Nanobody substitutions against a Clostridiaceae helix-turn-helix protein

The target is a helix-turn-helix protein from Clostridiaceae, or possibly one domain of it: MVLVANTNEFNKLKKELGLNYSQLAQKIGVSRTQLWRVLNQQCVPGEQFITGFKIAFPNCEFEKFFLLQTLQQSDTQSTA

The starting nanobody, numbered sequentially like the target, is: EVQLVESGGGLVQPGRSLTLSCAASGFTFDISIMTWYRQAPGKQRELVAFITDDDADYADSVKGRFTISRDNAKNSIYLQMNSLRPEDTALYYCAAQVLRSTSPPRILKYWGQGTQVTVSS

Folding the sequences together gives this model.
């Protein structure tokens, strides 16, 4: 099982704070490219990402932003 | 059944423009995160652009040349590609992130078949 970013919750947070993606990445302590990859399910969020999130947003509920799930291909993986 | 169908690819000369479309069905579209990817022969698939309900972002290589947009009434996203270069030649894929209200909840990613864009002099 792995952690998967709940991209909708990250986008809500970014909007509430009036940030762009570069500024959100800066607050978490990762590059914009790393944030992009995590939010688009291209990589699992690493310890730098998770620790940076917890430090930057200590009052956010972790389980709303990070879902624990099995790594699964989409239901249409043969078309991807 | 989730379906994503890309269209609008073709052969174009460098410097020209092309608009790709992706028609979606089988999920709640207006809250989904939609992404364009591309894959050139012998290379890994790369992110091009993604769009949320009210914001978008782009890979550095296409920023200022490509624009992603969405039309929730038509369950579609678009990629306007201007100032095309030979290095933009690739199979372009539409993808969707869909949150499933299972127990526990899951995020699934779905892919289209792709539409070919070829930019050659």
């Amino acid at each position: 099982m792995v952690l998967v970013a709940n991209t909708n919750e990250f986008n809500k947070l970014k909007k509430e704070l009036g940030l762009n993606y570069s500024q959100l990445a800066q607050k978490i302590g990762v590059s914009r490219t790393q944030l992009w990859r995590v939010l688009n399910q291209q990589c699992v969020p690493g310890e730098q990402f998770i620790t940076g999130f917890k430090i930057a947003f200590p009052n956010c509920e972790f389980e709303k932003f990070f879902l624990l799930q099995t790594l699964q291909q989409s239901d249409t993986q043969s078309t991807a | 059944e989730v379906q994503l169908v890309e269209s609008g690819g073709g052969l174009v000369q460098p410097g020209r423009s092309l608009t790709l479309s992706c028609a979606a069905s089988g999920f709640t579209f207006d809250i989904s995160i939609m992404t364009w990817y591309r894959q050139a022969p012998g290379k890994q698939r790369e992110l091009v652009a993604f769009i949320t309900d009210d914001d978008a972002d782009y890979a550095d290589s296409v920023k200022g040349r490509f624009t992603i947009s969405r039309d929730n009434a038509k369950n579609s996203i678009y990629l306007q590609m201007n100032s095309l270069r030979p290095e933009d030649t690739a199979l372009y894929y539409c993808a969707a992130q869909v949150l499933r209200s299972t127990s526990p909840p899951r995020i699934l990613k779905y892919w289209g078949q792709g539409t070919q864009v070829t930019v050659s002099s």

All structures and binding outcomes here are computed predictions, and none is a measurement.

Are the binder substitutions Ile33 to Met and Tyr58 to Ile positive, negative or null for predicted affinity? Positive, most likely, and this mutant becomes the baseline. In CDR1, Met33 keeps the contact with target Thr7 and also reaches Leu39 and Asn40, plausibly because it is longer and more flexible. Position 58 hydrogen-bonds to target Arg32 through its backbone either way. Neither substitution can be credited alone.

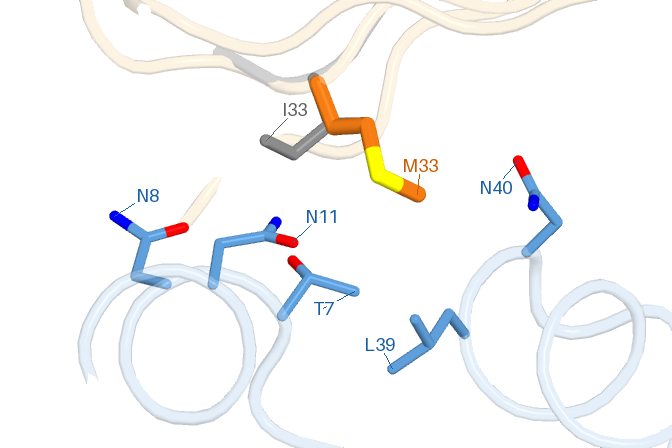
Ile33 to Met, with the old side chain gray, the new one orange, and target residues including Thr7, Leu39 and Asn40 blue. Here and below, any dashes link polar atoms that lie close in one sampled model; the description keeps to bonds found in a majority of the models.

What is the expected outcome of Asp55 to Leu with Leu108 to Arg? Probably much weaker binding. Leu55, in CDR2, rests against target Lys14 but cannot form the salt bridge that aspartate makes, a likely cost. Position 108 only grazes the target in either form.

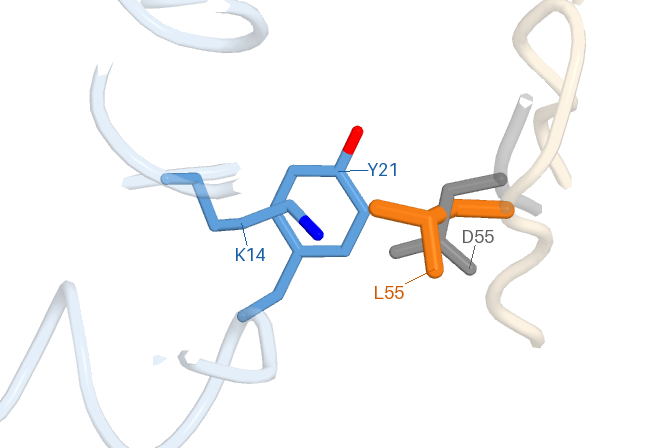
Asp55 to Leu beside target Lys14 and Tyr21.

Is Asp55 to Gln with Leu108 to Tyr neutral for binding? No, it is predicted to be detrimental. Gln55 hydrogen-bonds to target Lys14 and the Asn11 backbone, and Tyr108 lies against target Gln72. These neutral contacts apparently do not replace the charge pairing of Asp55.

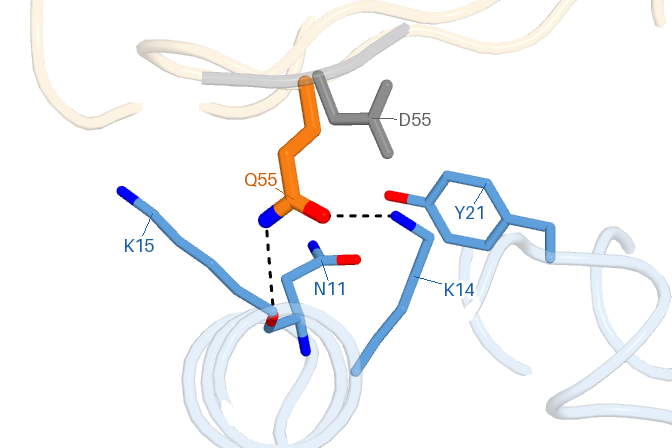
Asp55 to Gln among target Asn11, Lys14, Lys15 and Tyr21.

Does the mutant with Ser32 to Asp and Met33 to Arg hold the target as well as the baseline? No, its modelled hold is far weaker. Position 32 makes no lasting contact either way. Arg33 still meets target Thr7 but trades packing against Leu39 and Asn40 for hydrogen bonds to Asn11 and Asn40. The binder shifts, suggesting that a long, charged side chain fits poorly here.

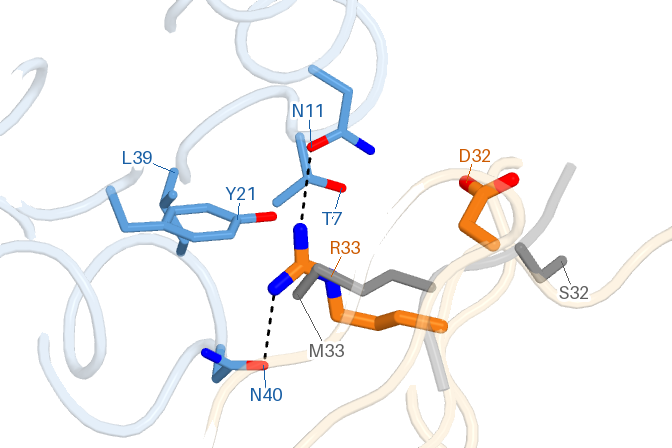
Met33 to Arg and Ser32 to Asp, with target Thr7, Asn11, Leu39 and Asn40.

In which direction do Met33 to Ser and Lys109 to Arg push predicted binding? Sharply downward. The small Ser33 hydrogen-bonds to target Asn11 but gives up methionine's packing. In CDR3, Arg109 adds contacts, including a salt bridge to target Asp75, while binder Tyr37 and Asp57 lose their hydrogen bonds to target Asn40 and Trp36, respectively. The losses seem to outweigh the gains.

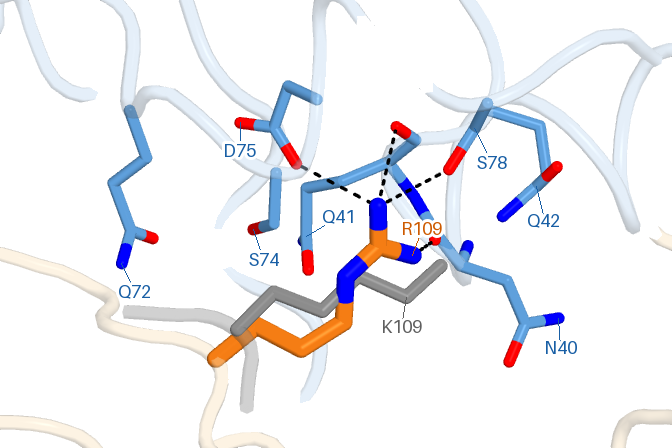
Lys109 to Arg near target Asn40, Gln41, Gln72 and Asp75.

Are Ile58 to Trp and Ile107 to His positive, negative or null for computed affinity? Negative, most likely. Trp58 retains the backbone bond to target Arg32. His107 stays against target Asn6 but exchanges a backbone bond to Gln41 for a bond to the Thr7 backbone. Binder Met33 also slips off target Leu39 and Asn40, which may contribute.

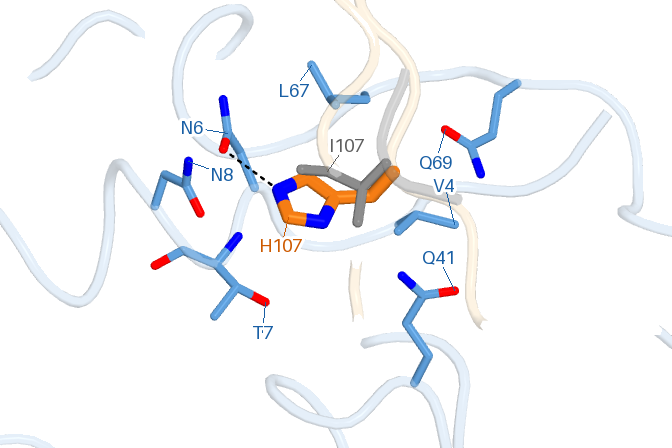
Ile107 to His among target Asn6, Thr7, Gln41 and Gln69.

What binding outcome is expected from Thr102 to Ser with Lys109 to Arg? Probably a large decline. Position 102 has no stable contact before or after. Arg109 keeps the bond to the target's Asn40 backbone but leaves Gln41 for Ser74 and Asp75. The cost may lie elsewhere, as binder Tyr37 loses its bond to target Asn40 and binder Asp54 its salt bridge to target Lys15.

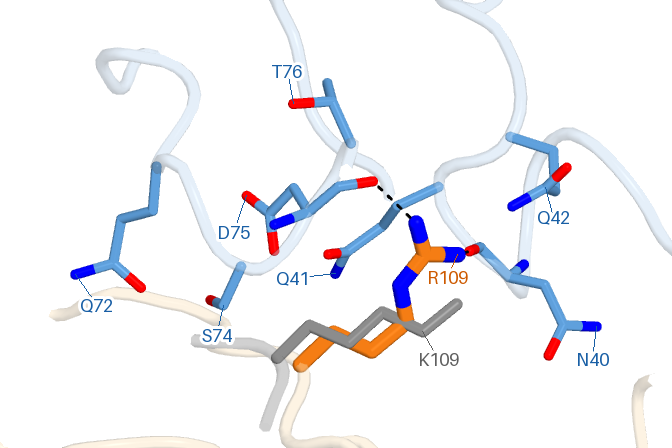
Lys109 to Arg with target Asn40, Gln41, Ser74 and Asp75.

Is Pro105 to Gly with Ile107 to Leu a neutral change? Yes, predicted binding is about the same, and the baseline stays. Gly105 largely gives up proline's contact with target Leu67. Leu107 keeps the backbone bonds to target Gln41 and Gln69 and nestles against Val4, Thr7 and Gln41 instead of Asn6. This stretch seems to tolerate repacking, though opposing effects could cancel.

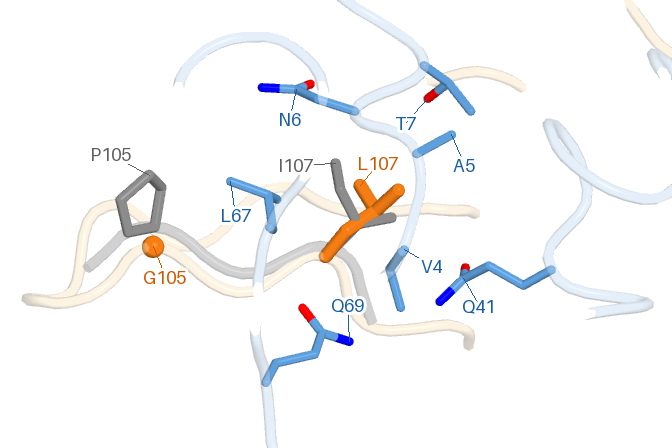
Ile107 to Leu and Pro105 to Gly, with target Val4, Gln41, Leu67 and Gln69.

With Asp53 to Glu and Ala56 to Tyr, does the binder hold on as well as before? Yes, and it is predicted to hold better, so both join the baseline. Position 53 has no settled contact, and position 56 only brushes target Tyr21 in either form. Binder Asp55 gains packing against target Lys14, but the contacts do not clearly explain the improvement.

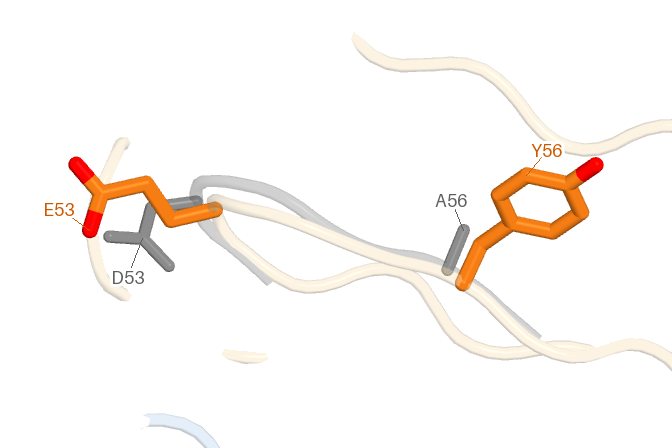
Ala56 to Tyr and Asp53 to Glu, with no target residue near enough to draw.

Which way do Ala59 to Val and Leu99 to Gly push modelled binding? Downward. Val59 sits against target Trp36 as alanine does, but Gly99 has no side chain to replace leucine's contact with target Asn8. Binder Lys63 also comes close to target Arg32, where the like charges may repel.

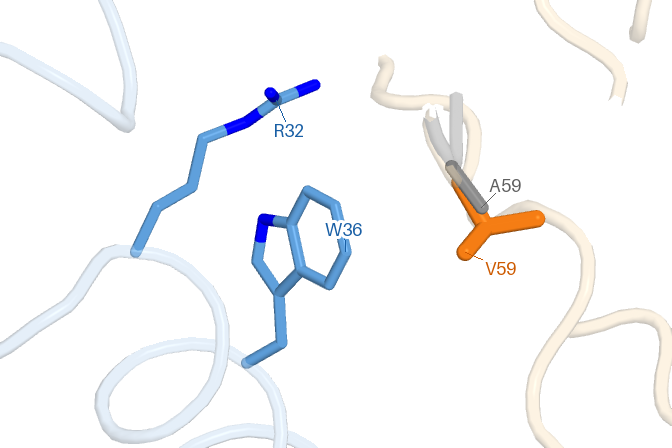
Ala59 to Val beside target Arg32 and Trp36.

How do Asp55 to Arg and Ile58 to Trp rate for predicted affinity? Strongly negative, most likely. No reliable binding arrangement emerges, so the new contacts are unknown. Replacing the acidic partner of target Lys14 with a positive residue plausibly turns attraction into repulsion, though the bulky Trp58 may share the blame.

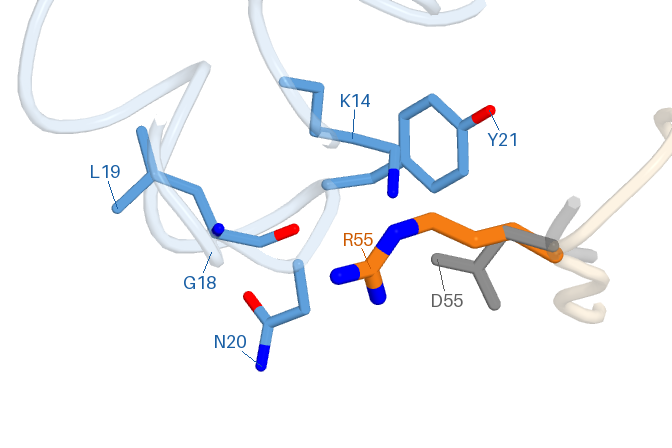
Asp55 to Arg laid onto the baseline's pose, near target Lys14, Asn20 and Tyr21.

What is the expected outcome of Asp57 to Ser with Leu108 to Gly? Probably greatly diminished binding. Ser57 still touches target Tyr21 and Trp36, but the salt bridge to Arg32 and the hydrogen bond to Trp36 vanish, as does the backbone bond from binder Ile58 to Arg32. Gly108 loses most of leucine's contact with target Gln72. The missing carboxylate is a likely cause, although it is not tested alone.

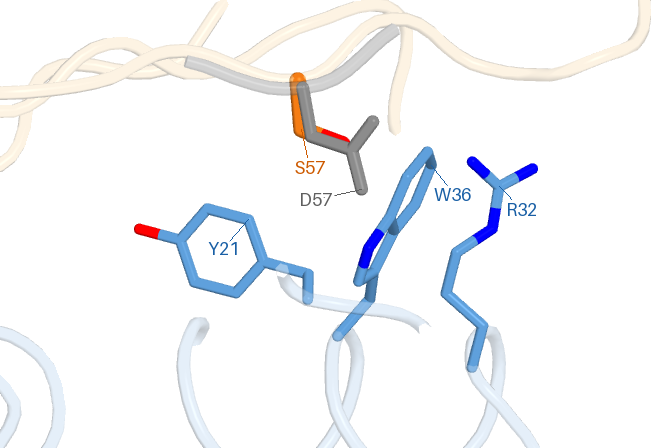
Asp57 to Ser among target Tyr21, Arg32 and Trp36.

Is Met33 to Tyr with Lys109 to Arg neutral as far as binding goes? No, it is computed to be detrimental. Tyr33 meets the same target residues as methionine, and Arg109 adds a bond to the target's Gln41 backbone and contact with Asp75. Binder Leu47, Asp55 and Arg106 each lose some packing, so the larger side chains may unsettle the wider fit.

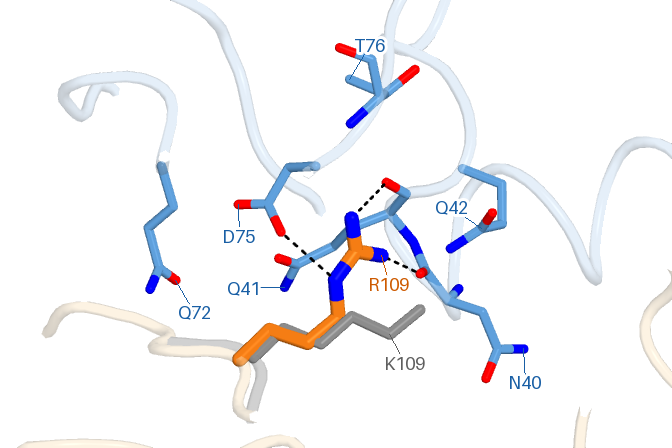
Lys109 to Arg alongside target Asn40, Gln41, Gln72 and Asp75.

Does the mutant with Ser32 to Ile and Ser101 to Thr hold the target as well as the baseline? Yes, and better by prediction, making it the new baseline. Where serine has no lasting contact, the larger Ile32 lies against target Thr7 and Asn8. Binder Gln97 gains hydrogen bonds to target Thr7 and Gln41, although binder Met33 leaves target Leu39. Position 101 stays uninvolved, so Ile32 is the likelier contributor, without proof.

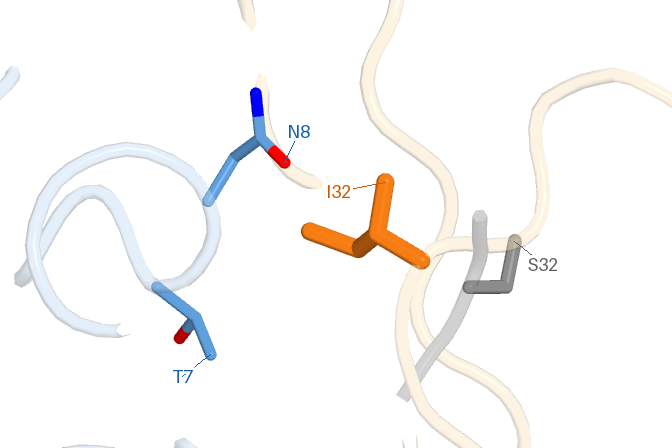
Ser32 to Ile beside target Thr7 and Asn8.

In which direction do Ile58 to Tyr and Lys109 to Arg move predicted binding? Downward. The restored Tyr58 keeps the backbone bond to target Arg32, and Arg109 adds contact with target Gln41. Binder Gln97 stops packing against Gln41, and binder Asp55 against target Lys14. Once more, arginine's local gains come with losses elsewhere, though Tyr58 may also matter.

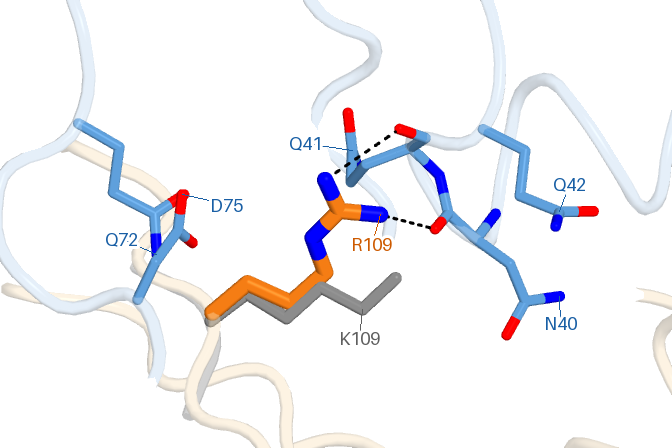
Lys109 to Arg near target Asn40, Gln41, Gln42 and Gln72.

Are Ile32 to His and Ala59 to Val positive, negative or null for modelled affinity? Negative, most likely. The more polar His32 fails to keep isoleucine's contact with target Thr7 and Asn8, and binder Tyr37 loses its bond to target Asn40. Val59 still meets target Trp36. This fits a preference for aliphatic bulk at 32, but valine could carry its own cost.

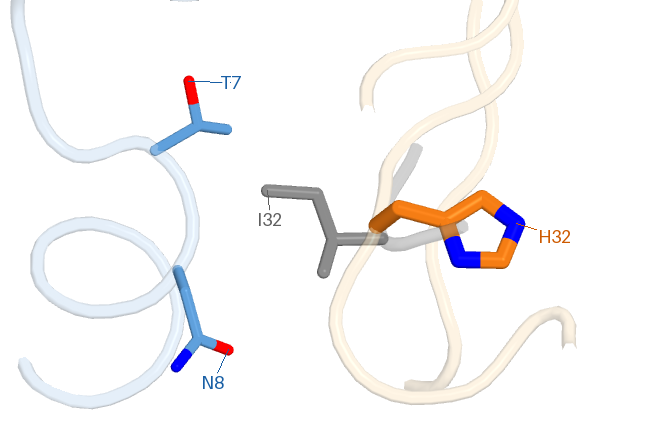
Ile32 to His beside target Thr7 and Asn8.

What is expected of Phe50 to Arg with Leu99 to Asp? Probably far weaker binding. The mutant cannot be placed on the target with confidence. In the baseline, Phe50 lies against target Tyr21 and Trp36, and Leu99 against target Asn8. Putting charges at these packing positions presumably carries a heavy cost in shedding water.

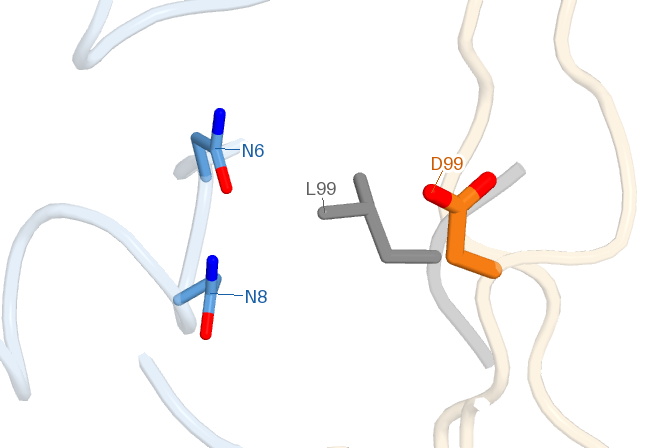
Leu99 to Asp laid onto the baseline's pose, near target Asn6 and Asn8.

Is Ile58 to Asp with Leu99 to Thr a neutral change? No, it is predicted to weaken binding. Asp58 keeps the backbone bond to target Arg32 but forms no salt bridge with it, showing that a nearby opposite charge does not guarantee pairing. The shorter Thr99 only skims target Asn8, a plausible cost, as with glycine.

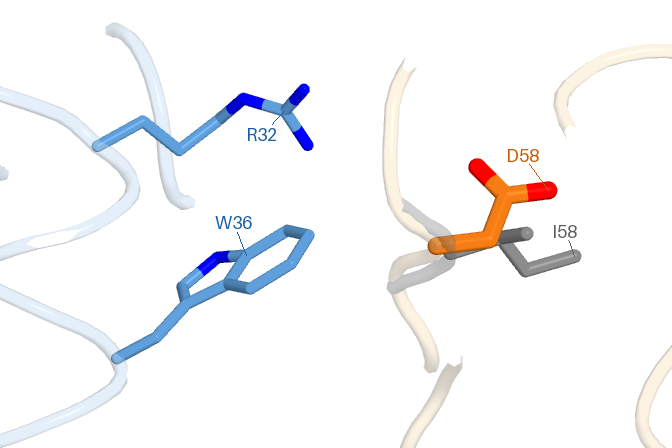
Ile58 to Asp beside target Arg32 and Trp36.

The best design carries Ser32 to Ile, Ile33 to Met, Asp53 to Glu, Ala56 to Tyr, Tyr58 to Ile and Ser101 to Thr. Its interface is confidently modelled, and it is predicted to bind far better than the start: EVQLVESGGGLVQPGRSLTLSCAASGFTFDIIMMTWYRQAPGKQRELVAFITEDDYDIADSVKGRFTISRDNAKNSIYLQMNSLRPEDTALYYCAAQVLRTTSPPRILKYWGQGTQVTVSS

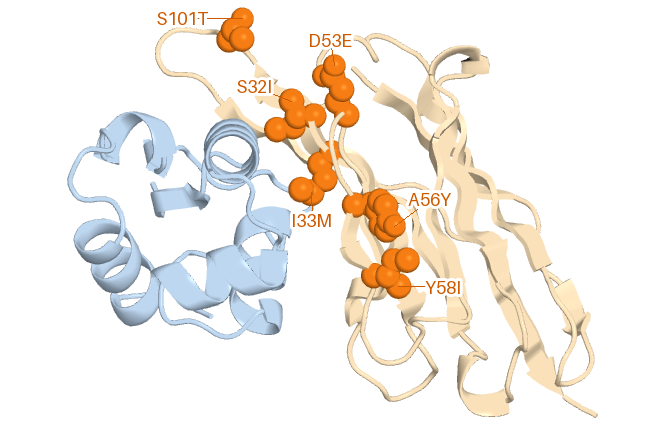
The whole final complex, with the target pale blue, the binder pale orange, and side chains that differ from the start as orange spheres.

The predictions favor a binder with acidic residues facing the target's positive charges: Asp54 with Lys15, Asp55 with Lys14, and Asp57 and Asp60 with Arg32. They also favor nonpolar packing, with binder Leu47, Phe50 and Ala59 around target Trp36, and binder Ile32, Met33 and Leu99 over target Thr7 and Asn8. Binder Thr35, Tyr37, Gln97 and Lys109 supply hydrogen bonds around target Asn40 and Gln41, while Ile or Leu at binder position 107 keeps a backbone bond to target Gln69. Binder Glu53, Tyr56, Ile58 and Thr101 come with improved mutants, though their side-chain roles are unclear.

Because the substitutions come in pairs, individual effects remain inferences. Still, the predictions argue against removing the acid at binder position 55 or 57, shrinking Leu99, replacing Met33 with Ser, Arg or Tyr, or charging the packing positions 50 and 99. They also disfavor Val59 and Arg109, the latter faring worse in every pairing despite its new contacts.